The target is an antibiotic biosynthesis monooxygenase from Oceanospirillales.

Target sequence: MYVVIFTANIKELDQHYISLADTLRQRAIEIYGCTEFISTSQSKREVALSYWPSLESIKRWKADELHLEAQELGKLSWYRGYRVQVCEVLHSYSD

Starting nanobody, numbered sequentially along the chain: EVQLVESGGGVVQPGGSLRLSCVASRISKSIKMLAWYRQTPGNQRDWLATILRGGYKLYADSVKGRFTVSRDNAKNTVYLQMNSLRPEDTALYYCRDFKYGYWGQGTLVTVSS

Folding the sequences together gives this model.
């Protein structure tokens, strides 16, 4: 199990951003095998966590044309900067 | 160096249709990622629709099902087909190029009975 951690410093967000982000979330889950997608924001900082069964599913997602175009739009319109980390979940438990 | 020119605005009755065009004025550049916006007096511009390089289309909820964005690469033109127009669609309509950040000057659409 892998988690992709996306962290961004917000420049400006609008309805266009929200619509594209929701489309990407649904696409990651429905087409690329993302098992869970959680996002939150505070004080112009956004954090999104996505969970993936394999590095290969993440690789396919990263190559998705809509995802690539959205990253370009984010750089141009909505983010001052962002960071992506791909992490392996070594241990997990829940209540 | 790239100019965007909107056209096709006019006066139409409620329920009517119009097609707006956005043309890039410099032939050496092509429109790849373009969005339509509209603005009423005293308000900020509202996003309506986007067409991306791969042809993927996005719509604001307020226009989904009524408006359709499309592109003709041979003419370097992006269109907004507006159907089932309502008085609240009355606005100045703009196109925007996201890669270079250009805006057109706008075309006026008036929907009145």
């Amino acid at each position: 199990m892998y988690v992709v951690i996306f962290t961004a410093n917000i420049k400006e967000l609008d309805q266009h951003y929200i619509s594209l982000a929701d489309t990407l979330r649904q696409r990651a889950i429905e087409i690329y095998g993302c098992t869970e997608f959680i996002s939150t924001s505070q004080s112009k900082r956004e954090v999104a966590l996505s969970y993936w069964p394999s590095l290969e599913s993440i690789k396919r997602w990263k190559a998705d044309e809509l995802h690539l175009e959205a990253q370009e739009l984010g750089k141009l319109s909505w983010y001052r900067g962002y960071r992506v980390q791909v992490c392996e979940v070594l241990h997990s438990y829940s209540d | 160096e790239v100019q965007l020119v909107e056209s096709g605005g006019g006066v139409v009755q409620p329920g009517g249709s119009l097609r707006l065009s956005c043309v890039a004025s410099r032939i050496s550049k092509s429109i790849k990622m373009l969005a339509w916006y509209r603005q009423t007096p005293g308000n900020q511009r509202d996003w309506l629709a986007t067409i991306l390089r791969g042809g993927y289309k996005l719509y604001a909820d307020s226009v989904k099902g009524r408006f359709t964005v499309s592109r003709d690469n041979a003419k370097n033109t992006v269109y907004l087909q507006m159907n089932s127009l309502r008085p609240e669609d009355t606005a100045l309509y703009y196109c925007r190029d996201f890669k270079y950040g250009y805006w057109g000057q706008g075309t006026l659409v008036t929907v009145s009975s």

Every structure and every change in binding described here is predicted, not measured.

Would L58->S hurt how this nanobody sticks to the target? L58, in its CDR2 loop, rests against target L20.

Result: Yes, it is predicted to hurt badly. The model cannot place this variant with confidence, so there are no new contacts to read. Serine is probably too small and polar to cover a leucine. The starting design remains the template, the best design so far.

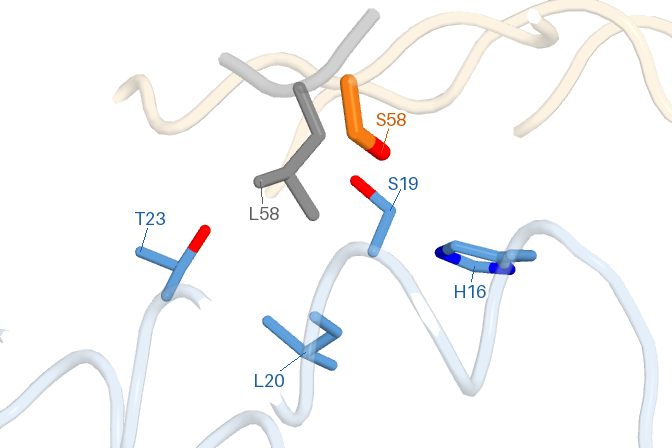
L58->S near target H16, S19, L20 and T23, with the old side chain gray, the new one orange and target residues blue. These views use one predicted model apiece and draw its polar contacts as dashes; only those that persist from model to model count as bonds in the text.

Is binding lost with M33->F? M33, in CDR1, lies against target E72 and L73.

Result: No, predicted binding is preserved. The ring adds contact with target E69 and L76, but binder R53 loses its backbone hydrogen bond to E69. Gain and loss may cancel, and the template keeps M33.

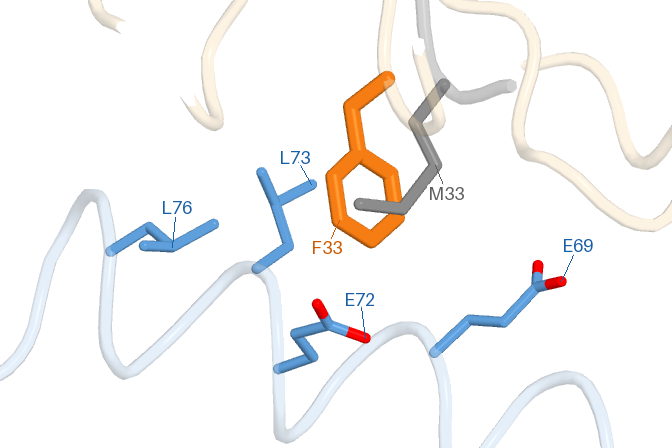
M33->F beside target E69, E72, L73 and L76.

Should we worry that K99->F might wreck binding? K99, in CDR3, only grazes target L76.

Result: No, it seems to leave predicted binding alone. Phenylalanine settles against target E72, but a nonpolar ring probably has little to offer a charged carboxylate. The template is unchanged.

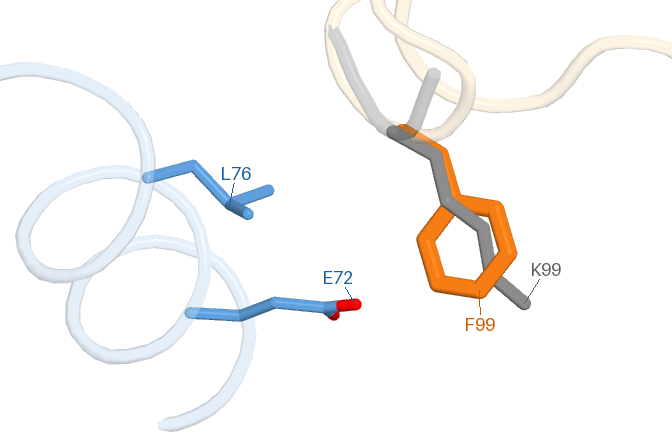
K99->F beside target E72 and L76.

Would L52->W + R53->L weaken the nanobody's grip? In CDR2, L52 leans on target E69. R53 also lies against E69, hydrogen-bonds to it through the backbone, and forms salt bridges with target E69 and E72.

Result: Yes, the pair is predicted to hurt and is set aside. W52 spreads across target L20, L66 and E69, but L53 holds no stable contact. Binder M33 also leaves E72, and binder G54 loses its backbone hydrogen bond to E69. Removing the positive charge is a plausible cause, though this variant cannot separate the substitutions.

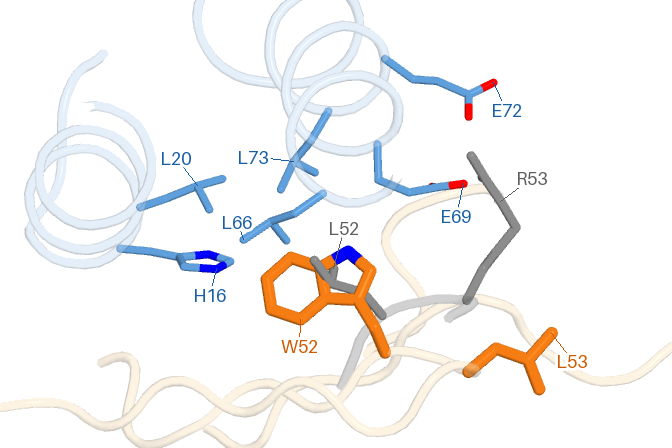
L52->W + R53->L among target L20, L66, E69, E72 and L73.

Is binding lost with R53->L alone? This replaces the arginine that pairs with target E69 and E72, while L52 stays in place.

Result: Yes, predicted binding declines, so R53 stays. Leucine merely brushes E69, which suggests that this acidic patch needs a charged partner. The loss could account for the previous result, leaving the effect of W52 unknown.

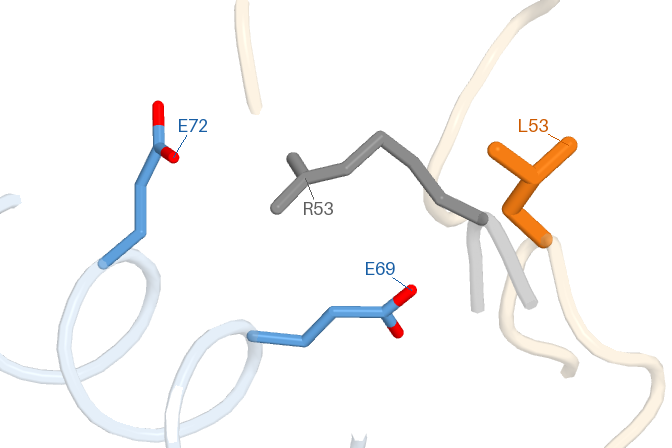
R53->L beside target E69 and E72.

Is F98->H a cause for worry? F98, in CDR3, sits against target H16 and L73.

Result: Yes, binding is predicted to worsen, and the template stands. Histidine touches the same residues, but binder R53 loses its packing against target E69 and its salt bridge to E72. A polar ring may suit L73 poorly, and the disturbance appears to spread to CDR2.

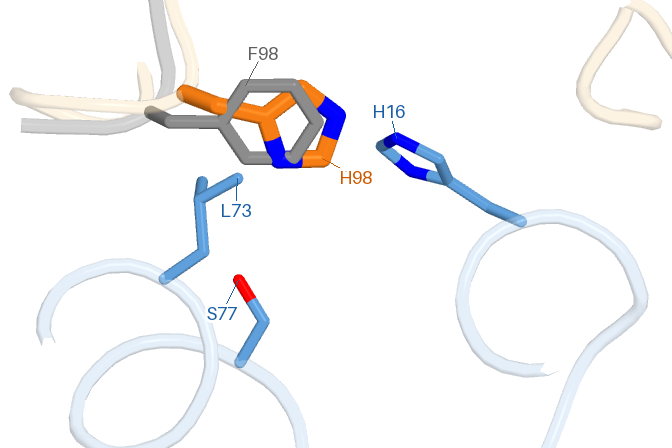
F98->H near target H16, L73 and S77.

Would F98->L + K99->R hurt binding? Binder F98 contacts target H16 and L73, while K99 makes only glancing contact with target L76.

Result: No, the prediction is that it helps, and this variant becomes the template. L98 gives up H16 but stays on L73, and R99 forms a salt bridge with target E72. Leucine against leucine and arginine against glutamate are both sensible matches, though neither substitution can take the credit alone.

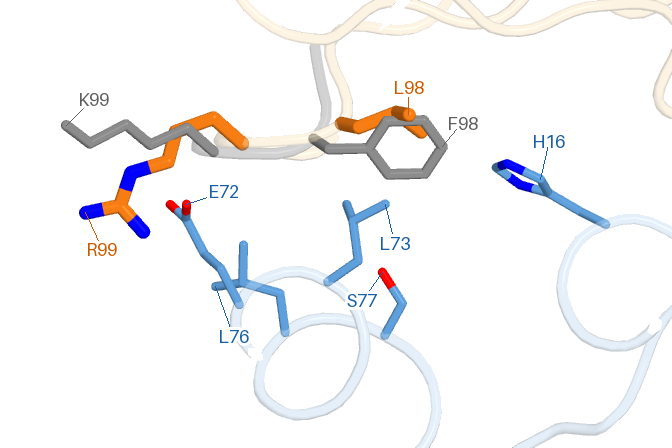
F98->L + K99->R near target H16, E72, L73 and L76.

Is binding lost with R99->L? In the new template, R99 forms the salt bridge to target E72.

Result: Yes, predicted binding declines, so R99 is kept. Leucine only skims target E72 and L76. The salt bridge therefore seems valuable. That fits the indifferent result of K99->F, where the lysine had no such bridge to lose.

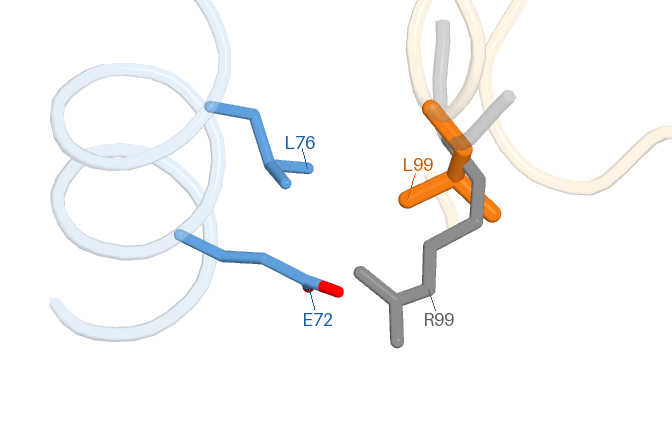
R99->L beside target E72 and L76.

Should we fear for binding with L98->W + R99->K? Binder L98 rests on target L73, and R99 pairs with target E72.

Result: Yes, binding is predicted to worsen sharply, and the template stays as it is. Yet W98 touches target H16, L73 and S77, and K99 keeps the salt bridge, so the contacts do not explain the drop. Tryptophan may be too bulky here, or lysine a poorer partner than arginine.

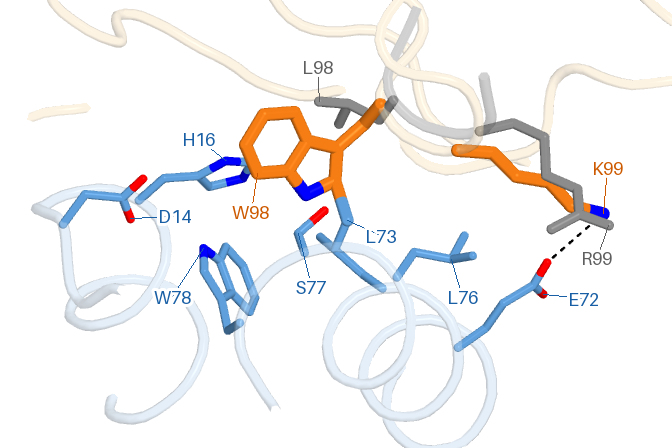
L98->W + R99->K near target H16, E72, L73 and S77.

Would L58->S hurt now that CDR3 has changed? Binder L58 still covers target L20.

Result: Yes, it is predicted to hurt, though less severely than before. Serine barely reaches target H16 and S19. Elsewhere, binder L52 settles onto target L73 and binder Y56 hydrogen-bonds to target T23, but these gains apparently cannot replace the contact with L20. L58 stays.

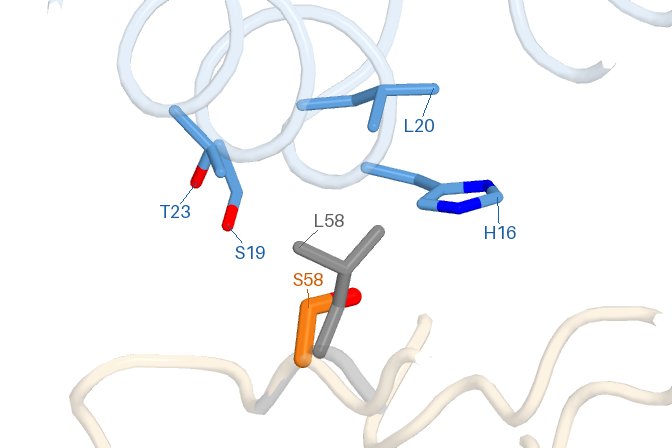
L58->S near target H16, S19, L20 and T23.

Is binding lost with L58->N? This puts a polar side chain of about leucine's size at the position facing target L20.

Result: Yes, predicted binding declines, and the template keeps L58. Asparagine hydrogen-bonds to target S19, and binder Y56 again bonds to target T23. Together with the serine variants, this suggests that hydrophobic contact with L20 is worth more than added hydrogen bonds.

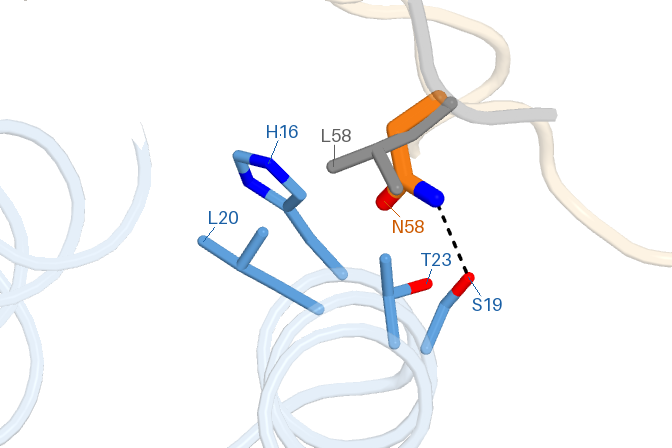
L58->N near target H16, S19, L20 and T23.

Should we worry about L52->A + Y59->N? In this template, L52 only lightly touches target L66, E69 and L73, while Y59, also in CDR2, grazes target S19.

Result: Yes, binding is predicted to worsen, and neither is kept. A52 still brushes L66 and E69, and N59 brushes S19. Binder K32 gains a salt bridge to target E72, but binder R53 loses its own, M33 leaves L73, and G54 loses its backbone bond to E69. Alanine may leave the loop poorly supported, though N59 could share the blame.

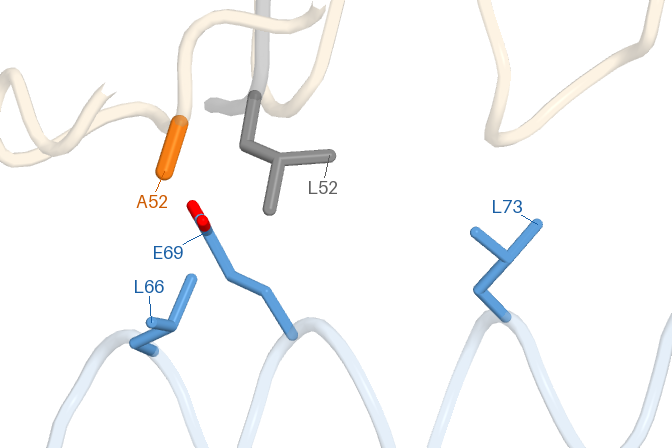
L52->A beside target L66, E69 and L73.

Would Y56->W loosen the nanobody's hold? Y56, in CDR2, lies against target T23 and L66.

Result: No, the prediction shows no real effect. Tryptophan stays on L66 and trades T23 for target E65 and E69. Either aromatic ring seems able to cover this surface, and the template keeps Y56.

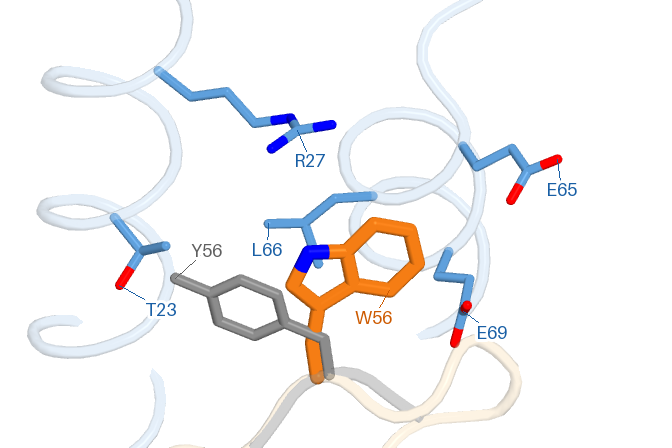
Y56->W near target T23, E65, L66 and E69.

Is binding lost with L52->F? Binder L52 makes only faint contact with target L66, E69 and L73.

Result: No, predicted binding improves, and this variant becomes the template. Phenylalanine fits against target L20, L66 and E69. Binder L58 gains contact with target S19, while M33 leaves L73. The ring probably fills hydrophobic space that leucine could not. W52 reached the same residues, but its pairing with R53->L may have hidden any benefit.

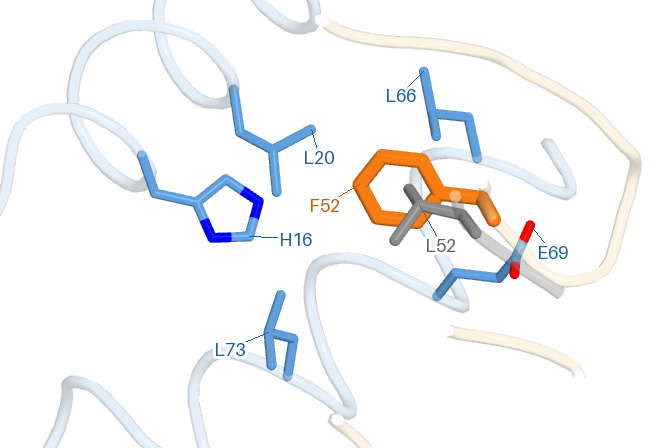
L52->F among target L20, L66, E69 and L73.

Could T50->D + R53->K wreck binding? T50, in CDR2, lies against target H16 and hydrogen-bonds to it. R53 now has its salt bridge with target E72, along with packing and a backbone hydrogen bond to target E69.

Result: Binding is predicted to worsen, so the template stands. D50 preserves the contacts with H16, but K53 retains only the backbone bond. Positive charge alone may not suffice without arginine's reach and broad tip, although the new negative charge on D50 could also carry a cost.

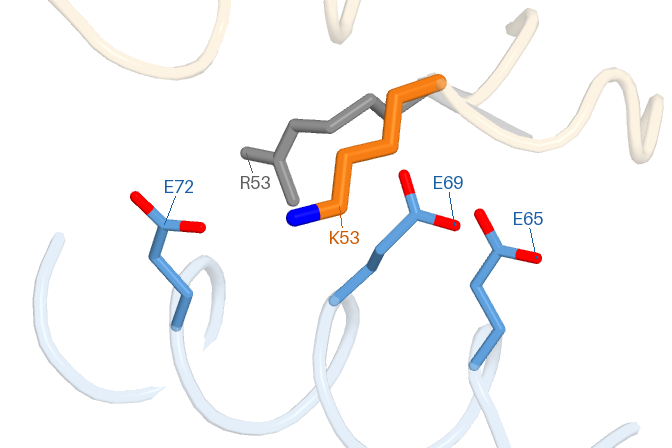
R53->K near target E65, E69 and E72.

Would M33->T + Y56->L hurt binding? Binder M33 now just grazes target E69, and Y56 rests on target T23 and L66.

Result: Yes, it is predicted to hurt, and neither is kept. T33 hydrogen-bonds to E69, L56 holds only L66, and binder D61 gains packing and a hydrogen bond with target Q15. However, binder G54 loses its backbone bond to E69 and R99 its salt bridge to target E72. Those losses probably outweigh the gains, but either substitution could be responsible.

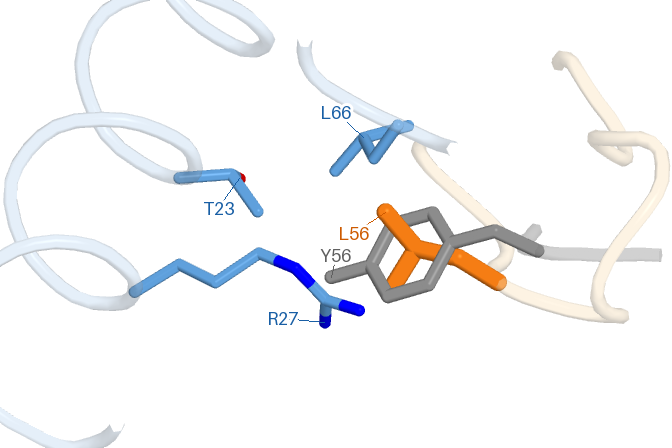
Y56->L near target T23, R27 and L66.

The best design overall carries L52->F + F98->L + K99->R. Its predicted binding is far better than that of the start, with moderate confidence in the modelled interface.

Final sequence: EVQLVESGGGVVQPGGSLRLSCVASRISKSIKMLAWYRQTPGNQRDWLATIFRGGYKLYADSVKGRFTVSRDNAKNTVYLQMNSLRPEDTALYYCRDLRYGYWGQGTLVTVSS

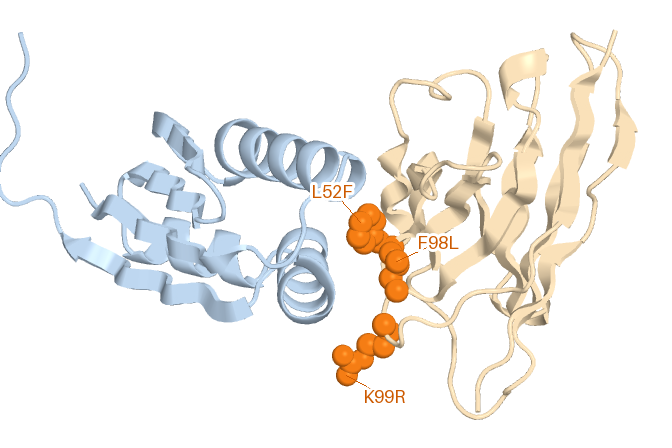
The final complex, with the target pale blue, the nanobody pale orange and the side chains that differ from the start as orange spheres.

On this helical surface, the predictions favor hydrophobic cover for the target's leucines and arginine for its glutamates. Binder F52 and L58 cover target L20, F52 and an aromatic ring at 56 cover target L66, and binder L98 meets target L73. Binder R53 and R99 pair with target E72, while the backbone at R53 and G54 holds target E69. Binder T50 hydrogen-bonds to target H16, and framework W47, which is never varied, rests on target Q15, H16 and S19.

The predictions disfavor serine or asparagine at binder position 58, histidine at 98, and leucine in place of either arginine. More tentatively, since they come only in pairs, they disfavor alanine at 52, lysine at 53, leucine at 56 and tryptophan at 98. Extra bulk at 33 or 56 brings no predicted gain, and new hydrogen bonds do not appear to repay the loss of contact with target L20 or of a salt bridge to E72.